# Antibody Fv design against a MIP18 family-like domain

The target is a MIP18 family-like domain-containing protein from Pseudomonadota.

Target sequence: MIRAEAMSEPENATVCDSIRDALRMIIDPELGRNIVDLGLIYDVSVEDGGIAHVTMTTTTKGCPASEYLKEAVRNCVWYVPGVEYAEVRLTYEPAWTPDMMAG

Starting Fv, numbered sequentially along each chain: VH: DVQLVESGGGLVQPGGSRKLSCAASGFPFIYFDMHWVRQAPEKGLEWVAYIMFLLNKKYYADTVKGRFTISRDNPKNTLFLQMTSLRSEDTAMYYCARFHSPYSTYEGDSAVWGAGTTVTVSS VL: DIQLTQSPASLAVSLGQRVTISCRASESVTAKRKIFMQWYQQKPGQPPKLLIYAASNLASGVPARFSGSGSGTDFSLNIHPVEEDDIAMYFCQQTVKNPYTFGGGTKLEIK

Predicted complex (target, then binder):
């Protein structure tokens, strides 16, 4: 019985936590803090089949650096166990404010 | 323009040390994994080391483990390769590179190589 | 480590002919429905230049006479028609698994 227990894939909620943990490794160069603690990650969800959805913002709207950060988030999420495909949406609604930062 | 410029090569004696630098411009360096690749005279390409943009992870080819250290200075957009205990078989052109990420959807994510810097290990 | 075996090691062809270069991987270079195989061109004294990414996509500015194909472990670079500017070394590269590795190279000459 116990012998047949294999390492299982993470459940969707556990995958969401793993995504947030991984995204803490991405540092915003302007403010020097990780993007999760800065409040730049508005939402994280995972559908059955490992389709991850991340909604994010940036502190500076509309410049090429914003697209690079979006792709850094996609690349980071792609490496998370349990993620088969990642969709990253960049939004400025609501606009980010410093009140969104943790701590 | 996206550009990578290596420096710090030259002649060095066996057992010596050398630190290579790679200056990056034209892209937000901090968000990219960076690589060193070397090519001995008239030989193929050998991957040497890689540092992930997620700052805790560095990887090395077995041929250089324990002798070479990859590092980066993100505020200065600079990649480094500290080489020690150099051997004649380390003689090569050393390239700094950013590789294409096939899972990326951003059209600006293309492979970029520097022109290289030569390290010659000879007595 | 994933070994990439290229063939042929060298070849010479007449201008206008078709060249096919093969790259075989020791294990699959597909992960999460993406193919992690690239092709590079390297002229003497120059760094490698990306030709093909994800097995079959032309990099920006690469002429349409280059094409790539393959899946699993077997990949090909095709050049047709061959032009004098194509005299170079050609390398395949996998990026599915560290360490990223390169094929041994194929030297193309015009006879």
């Amino acid at each position: 019985m116990i012998r047949a227990e294999a390492m299982s894939e993470p459940e969707n909620a556990t995958v969401c936590d793993s995504i947030r943990d991984a995204l803490r490794m991405i540092i915003d160069p302007e403010l020097g803090r990780n993007i999760v603690d800065l409040g730049l990650i508005y939402d994280v969800s995972v559908e059955d089949g490992g389709i991850a959805h991340v909604t994010m913002t940036t502190t500076t709207k509309g410049c090429p650096a914003s697209e690079y950060l979006k792709e850094a988030v996609r690349n980071c999420v792609w490496y998370v166990p349990g993620v088969e495909y990642a969709e990253v949406r960049l939004t400025y609604e609501p606009a980010w404010t410093p009140d969104m930062m943790a701590g | 323009d996206v550009q990578l410029v290596e420096s710090g090569g030259g002649l060095v004696q066996p057992g010596g040390s050398r630190k290579l630098s790679c200056a990056a411009s034209g892209f937000p360096f901090i968000y990219f994994d960076m690589h060193w690749v070397r090519q001995a005279p008239e030989k193929g390409l050998e991957w040497v080391a890689y540092i992930m943009f997620l700052l805790n992870k560095k990887y090395y080819a077995d041929t250089v483990k324990g002798r070479f250290t990859i590092s980066r200075d993100n505020p200065k957009n600079t990649l480094f390769l500290q080489m020690t205990s150099l051997r004649s078989e380390d003689t090569a052109m050393y390239y700094c590179a950013r590789f294409h990420s096939p899972y990326s959807t951003y059209e600006g994510d293309s492979a970029v190589w520097g022109a290289g810097t030569t390290v010659t290990v000879s007595s | 480590d994933i070994q990439l075996t290229q063939s042929p090691a060298s070849l010479a062809v007449s201008l206008g002919q078709r060249v096919t270069i093969s790259c075989r991987a020791s294990e699959s270079v597909t992960a999460k429905r993406k193919i992690f195989m690239q092709w590079y061109q390297q002229k003497p004294g120059q760094p490698p230049k990306l030709l093909i990414y994800a097995a079959s996509n032309l990099a920006s500015g690469v002429p349409a006479r280059f094409s790539g194909s393959g899946s699993g472990t077997d990949f090909s670079l095709n050049i047709h028609p061959v032009e004098e500017d194509d005299i170079a070394m050609y390398f395949c590269q996998q990026t599915v698994k560290n360490p990223y590795t390169f094929g041994g190279g194929t030297k193309l000459e015009i006879k």

All structures and outcomes here are computed predictions, untested by experiment.

## CDR-H3 and the target helix around E71

Trial 1 pairs heavy-chain Y106S with light-chain I35N and scores below the starting design, which remains the working design. The CDR-H3 tyrosine lies against target E67, Y68 and E71, whereas serine only grazes E71. Light-chain position 35 makes no lasting contact either way, so the uncovered helix surface is a plausible cost.

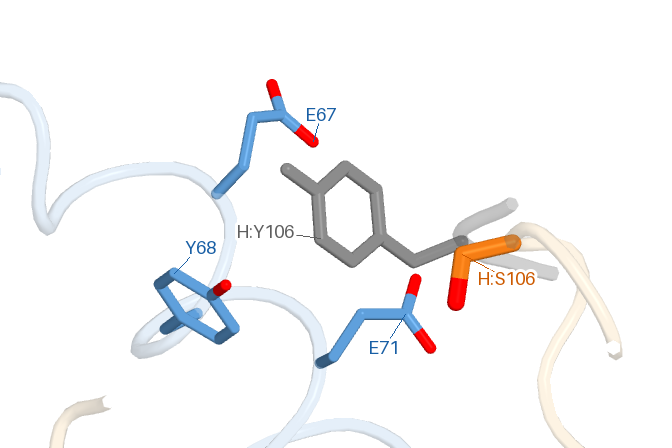
Heavy-chain Y106S beside target E67, Y68 and E71, with the old side chain gray, the new one orange and target residues blue. Here and below, any dashes link polar atoms that lie close in one sampled model; the text goes by what most predictions agree on, which may be fewer bonds.

Trial 2 combines heavy-chain Y106S and G108L, scores above the start and becomes the working design. Serine again gives up the tyrosine's packing, but leucine now covers target E67 and Y68, where glycine only brushed Y68. This suggests that the patch needs a bulky side chain, which either position can supply.

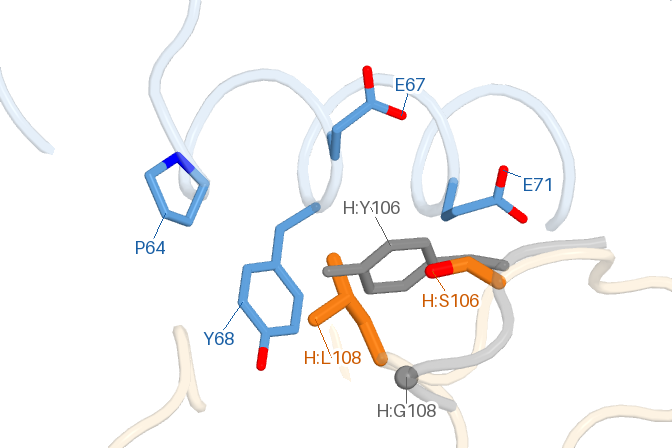
Heavy-chain Y106S and G108L with target P64, E67, Y68 and E71.

With heavy-chain Y103F and light-chain M37L, trial 3 scores above the working design, and both mutations are kept. The CDR-H3 tyrosine rests on target N75 and W78; phenylalanine settles against W78 and Y79, an aromatic patch that may suit a ring without a hydroxyl. Light-chain position 37 has no stable contact, but light-chain K34 now meets target W78.

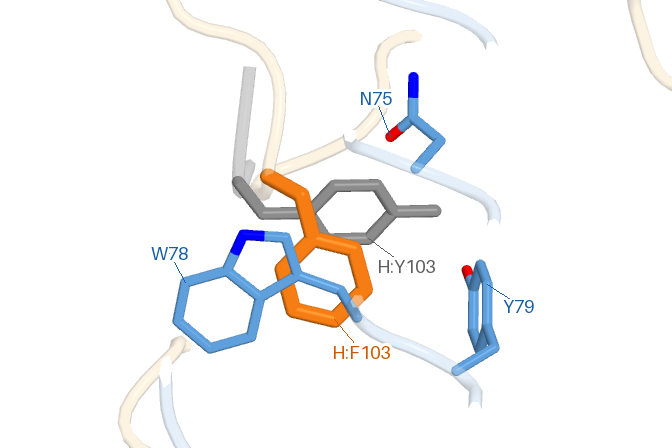
Heavy-chain Y103F with target N75, W78 and Y79.

## CDR-H2 and the patch from N75 to Y79

Heavy-chain L54S and S101P, in trial 4, score above the working design and are carried forward. In CDR-H2, serine keeps the leucine's contact with target M25 but loses C76, while neighbouring heavy-chain F53 gains M25. In CDR-H3, proline trades a hydrogen bond to target N75 for packing, and heavy-chain F103 gains a backbone hydrogen bond to N75. Proline may steady the loop, though neither mutation is tested alone.

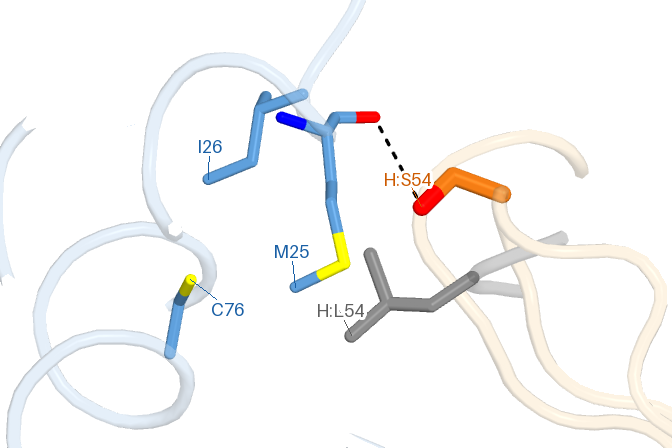
Heavy-chain L54S with target M25, I26 and C76.

Trial 5, heavy-chain I30M with F103Y, falls far below the working design. Methionine preserves CDR-H1's packing on target I27 and P29. The restored tyrosine leaves target Y79 for R74, and heavy-chain T105 loses its hydrogen bonds to target E71.

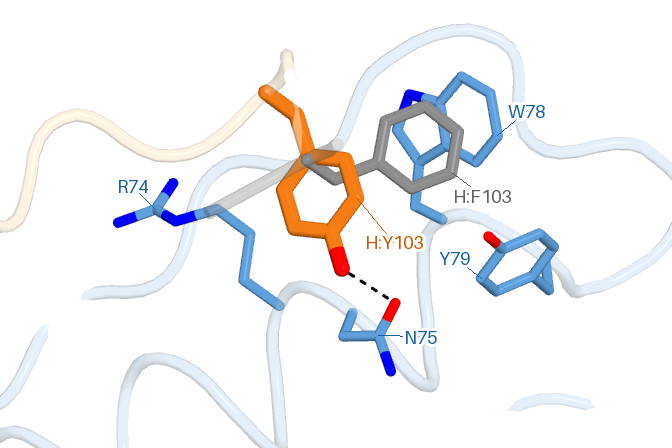
Heavy-chain F103Y with target R74, N75, W78 and Y79.

Trial 6 joins heavy-chain F103Y to light-chain A31N and also scores far below. Tyrosine holds only target W78, losing N75 and Y79, and the new asparagine merely skims W78. Two setbacks with different partners point to the hydroxyl as the likely problem.

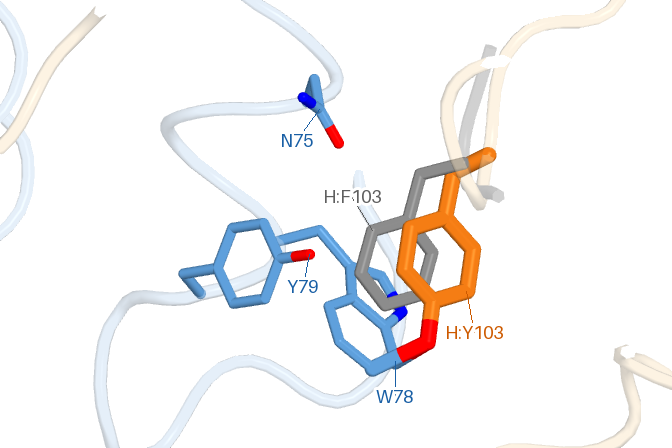
Heavy-chain F103Y with target N75, W78 and Y79.

Heavy-chain R98Y and F103G put trial 7 far below the working design. Position 98 loses a marginal contact with target Y68, and glycine hardly reaches the N75 and W78 surface that the ring covered. Heavy-chain P102 and light-chain F36 move onto W78, apparently without compensating.

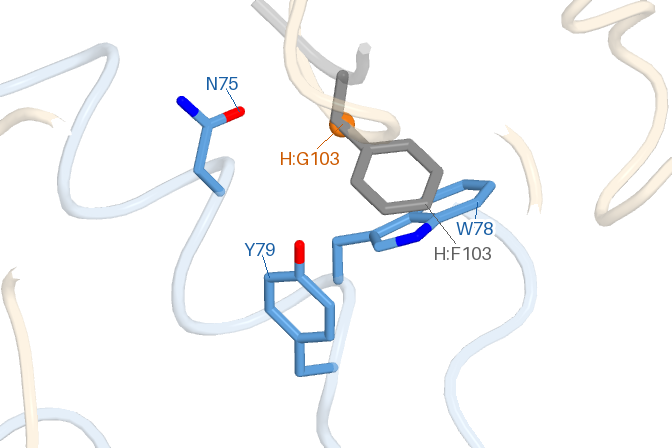
Heavy-chain F103G with target N75, W78 and Y79.

## The surface around Y68

Trial 8 introduces heavy-chain Y31I and light-chain V96K and scores far below the working design. The CDR-H1 tyrosine spans target I26, P29, Y68, L69 and A72, while the CDR-L3 valine has no lasting contact. The mutant cannot be placed reliably, so its contacts are unknown, but isoleucine may be too short for that hydrophobic site.

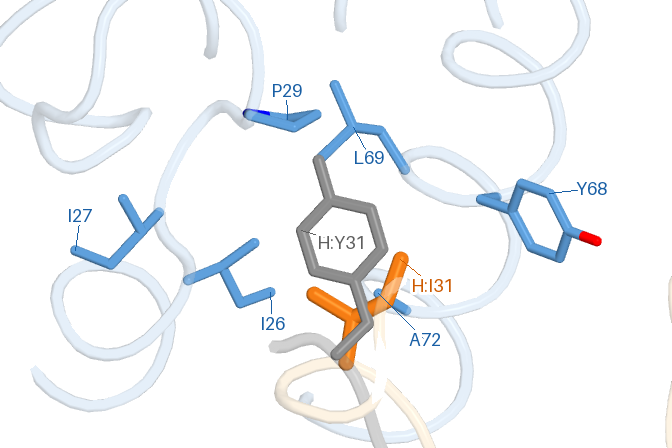
Heavy-chain Y31I with target I26, I27, P29, Y68, L69 and A72.

In trial 9, heavy-chain K57R and L108S score far below the working design. Arginine drops the lysine's faint contact with target E5. Serine surrenders the leucine's packing on target E67 and Y68 and its backbone hydrogen bond to Y68. As in trial 1, heavy-chain positions 106 and 108 are both small, again suggesting a need for bulk.

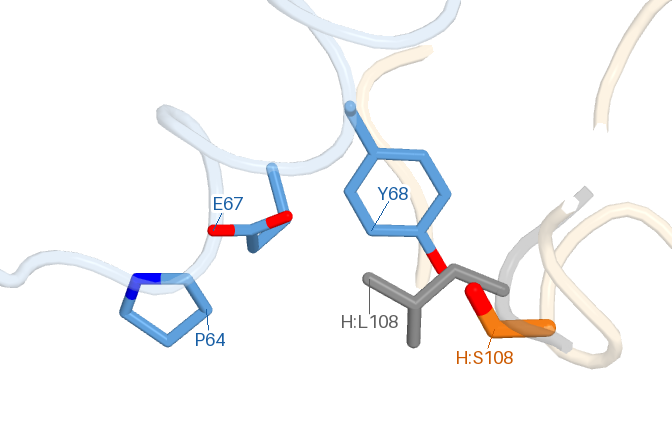
Heavy-chain L108S with target P64, E67 and Y68.

Trial 10, with heavy-chain P28Y and F53V, lands far below the working design. Tyrosine keeps the proline's contact with target Y68 and adds P29 and A65, but valine gives up most of the phenylalanine's packing on M25 and I26. CDR-H3 also loses backbone hydrogen bonds to target E71 and N75, so a local gain can accompany losses elsewhere.

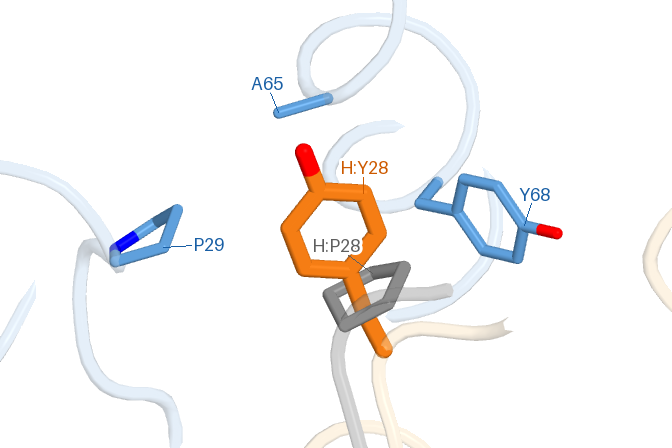
Heavy-chain P28Y with target P29, A65 and Y68.

## CDR-L1 and the heavy-chain loops

Heavy-chain L55D and light-chain A31M leave trial 11 about level with the working design, which is retained. Aspartate lets go of target M25, while methionine reaches Y79 where alanine had no stable contact. Light-chain K32 loses hydrogen bonds to target W78 and Y79. The changes may offset one another.

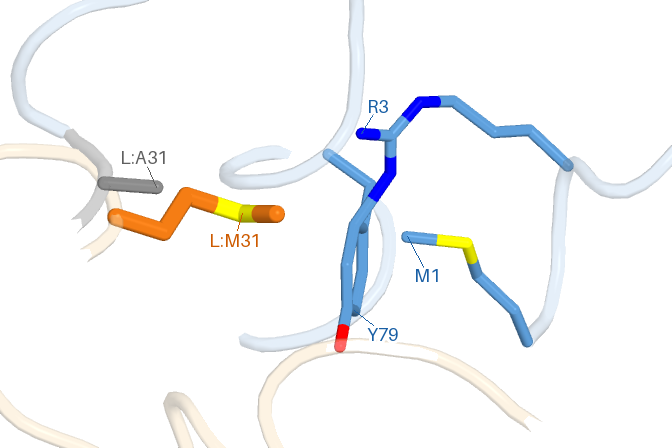
Light-chain A31M with target M1, R3 and Y79.

Trial 12 makes heavy-chain F27N and S104A and scores far below the working design. Asparagine scarcely meets target Y68, on which the phenylalanine packed, and alanine lacks the hydroxyl that bonded to target E71. Either loss could explain the drop.

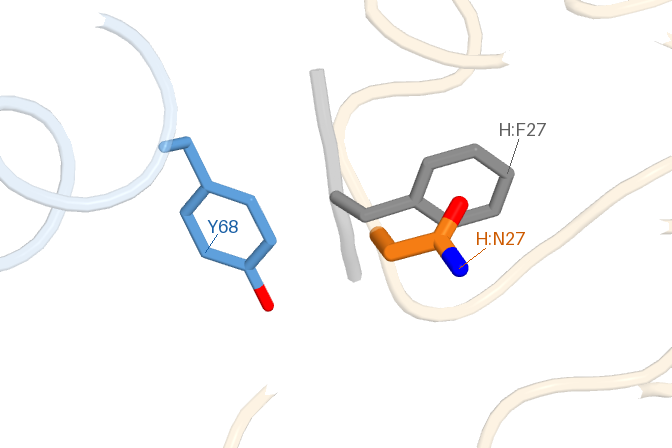
Heavy-chain F27N with target Y68.

Heavy-chain F103D with light-chain K34Q takes trial 13 far below the working design. Aspartate forms a salt bridge with target R74 but abandons N75, W78 and Y79, and glutamine loosens the lysine's packing on W78. The Fv shifts on the target, and the charge pair seems a poor substitute for the ring.

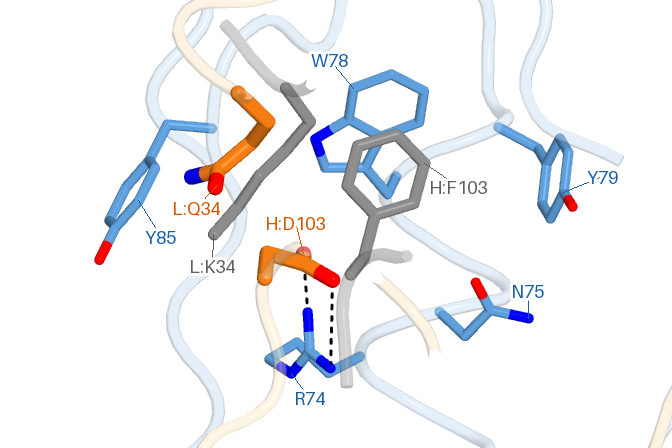
Heavy-chain F103D and light-chain K34Q with target R74, N75, W78, Y79 and Y85.

In trial 14, heavy-chain P28Q and light-chain F36W score below the working design. Glutamine still lies on target Y68, and tryptophan packs against Y79 more fully than phenylalanine did. However, heavy-chain Y31 loses target P29, and heavy-chain F103 and S104 lose their hydrogen bonds. Together with trial 10, this hints that proline helps shape CDR-H1.

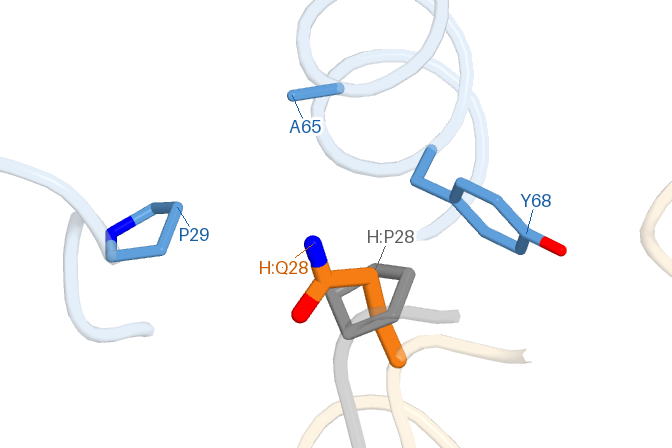
Heavy-chain P28Q with target P29, A65 and Y68.

Trial 15 tries heavy-chain G26L and P102L and scores far below the working design. Position 102 turns a light touch on target Y79 into packing, but heavy-chain positions 26 and 27 both leave target Y68. Glycine and proline favor distinctive backbone shapes, so replacing them may distort the loops.

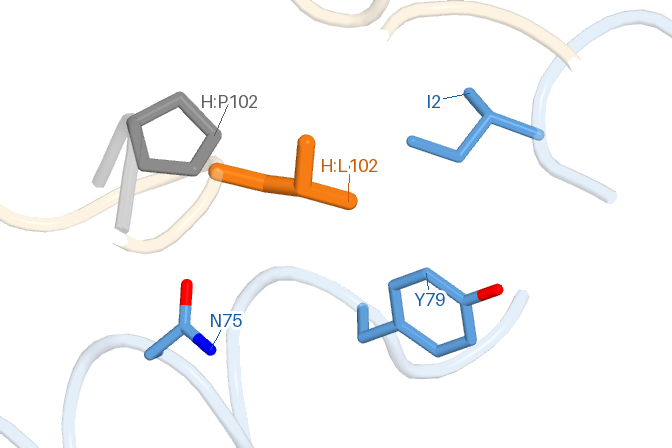
Heavy-chain P102L with target I2, N75 and Y79.

With heavy-chain F32D and T105Q, trial 16 ends far below the working design. Aspartate loses the ring's contact with target Y68. Glutamine retains the backbone hydrogen bond to target E71 and the packing on R74, but not the threonine's side-chain bond to E71. An added acid may also be unwelcome on this glutamate-bearing helix.

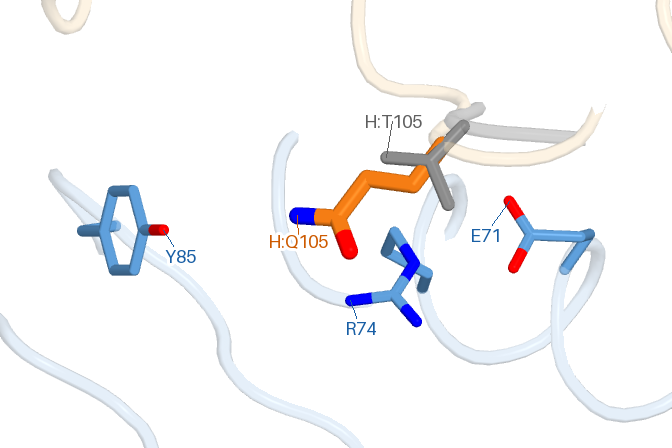
Heavy-chain T105Q with target E71, R74 and Y85.

## The edges near Y79 and M25

Light-chain F36I and N98S, in trial 17, score about the same as the working design and are not adopted. Isoleucine loses a slight contact with target Y79, and position 98 has no stable contact before or after. Heavy-chain F103 and S104 lose their hydrogen bonds while heavy-chain D109 gains one to target N75, so those bonds alone do not decide an outcome.

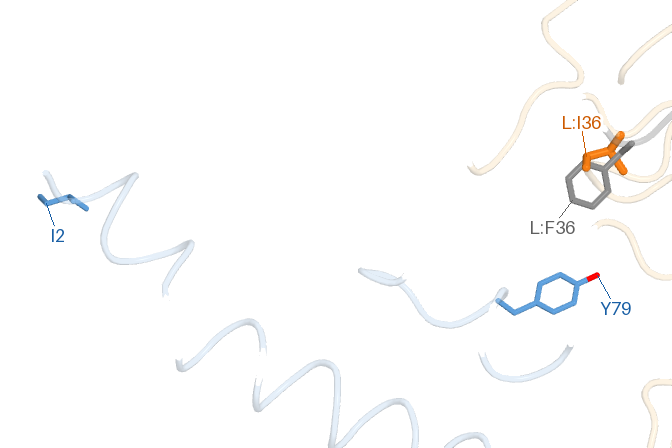
Light-chain F36I with target I2 and Y79.

Trial 18, heavy-chain L55F with light-chain V96I, scores below the working design. Phenylalanine packs on target M25 as leucine did, and light-chain position 96 still makes no lasting contact. Light-chain K32 loses hydrogen bonds, but it also does so in trial 11, so the contacts leave this decline unexplained.

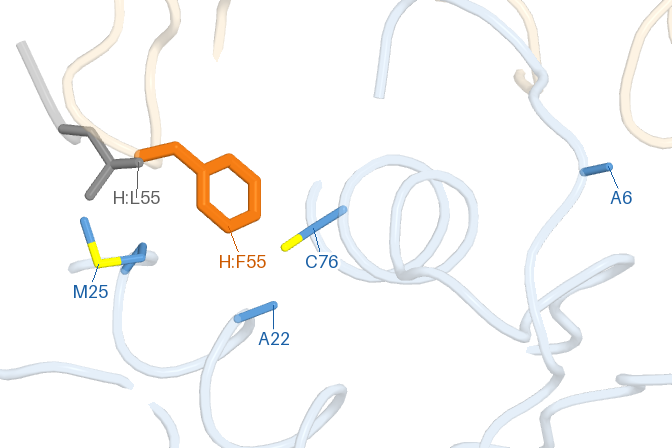
Heavy-chain L55F with target A6, A22, M25 and C76.

## The final design and what the target wants

The best design is that of trial 4, carrying heavy-chain L54S, S101P, Y103F, Y106S and G108L and light-chain M37L. It scores far above the start, and its interface is predicted with confidence.

Final sequence: VH: DVQLVESGGGLVQPGGSRKLSCAASGFPFIYFDMHWVRQAPEKGLEWVAYIMFSLNKKYYADTVKGRFTISRDNPKNTLFLQMTSLRSEDTAMYYCARFHPPFSTSELDSAVWGAGTTVTVSS VL: DIQLTQSPASLAVSLGQRVTISCRASESVTAKRKIFLQWYQQKPGQPPKLLIYAASNLASGVPARFSGSGSGTDFSLNIHPVEEDDIAMYFCQQTVKNPYTFGGGTKLEIK

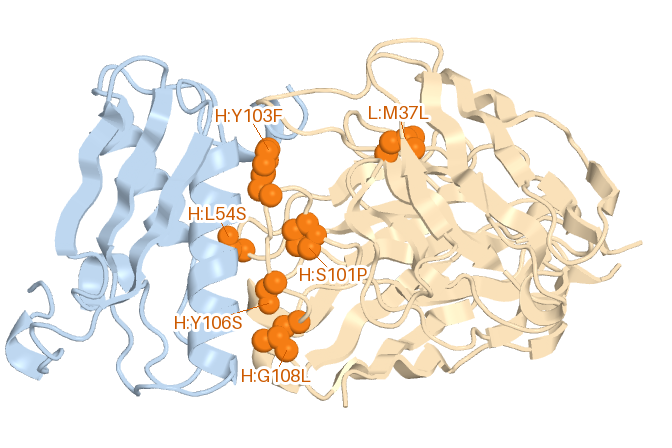
The final complex, with the target pale blue, the Fv pale orange and side chains that differ from the start as orange spheres.

Mutations come in pairs, so each preference is an inference. The predictions favor hydrophobic cover around target Y68, from the rings of heavy-chain F27, Y31 and F32 and the leucine at heavy-chain 108. Heavy-chain Y31 and F53 extend that cover toward target P29 and M25. Target N75, W78 and Y79 are best matched by phenylalanine at heavy-chain 103, with light-chain K32 and K34 flanking W78. Target E71 appears to suit the small hydroxyl side chains of heavy-chain S104 and T105.

The predictions argue against tyrosine, glycine or aspartate at heavy-chain 103, small residues at both heavy-chain 106 and 108, and smaller or polar replacements for the CDR-H1 rings. They also favor keeping heavy-chain G26, P28 and P102, since extra packing from replacing those prolines comes with losses elsewhere in the interface.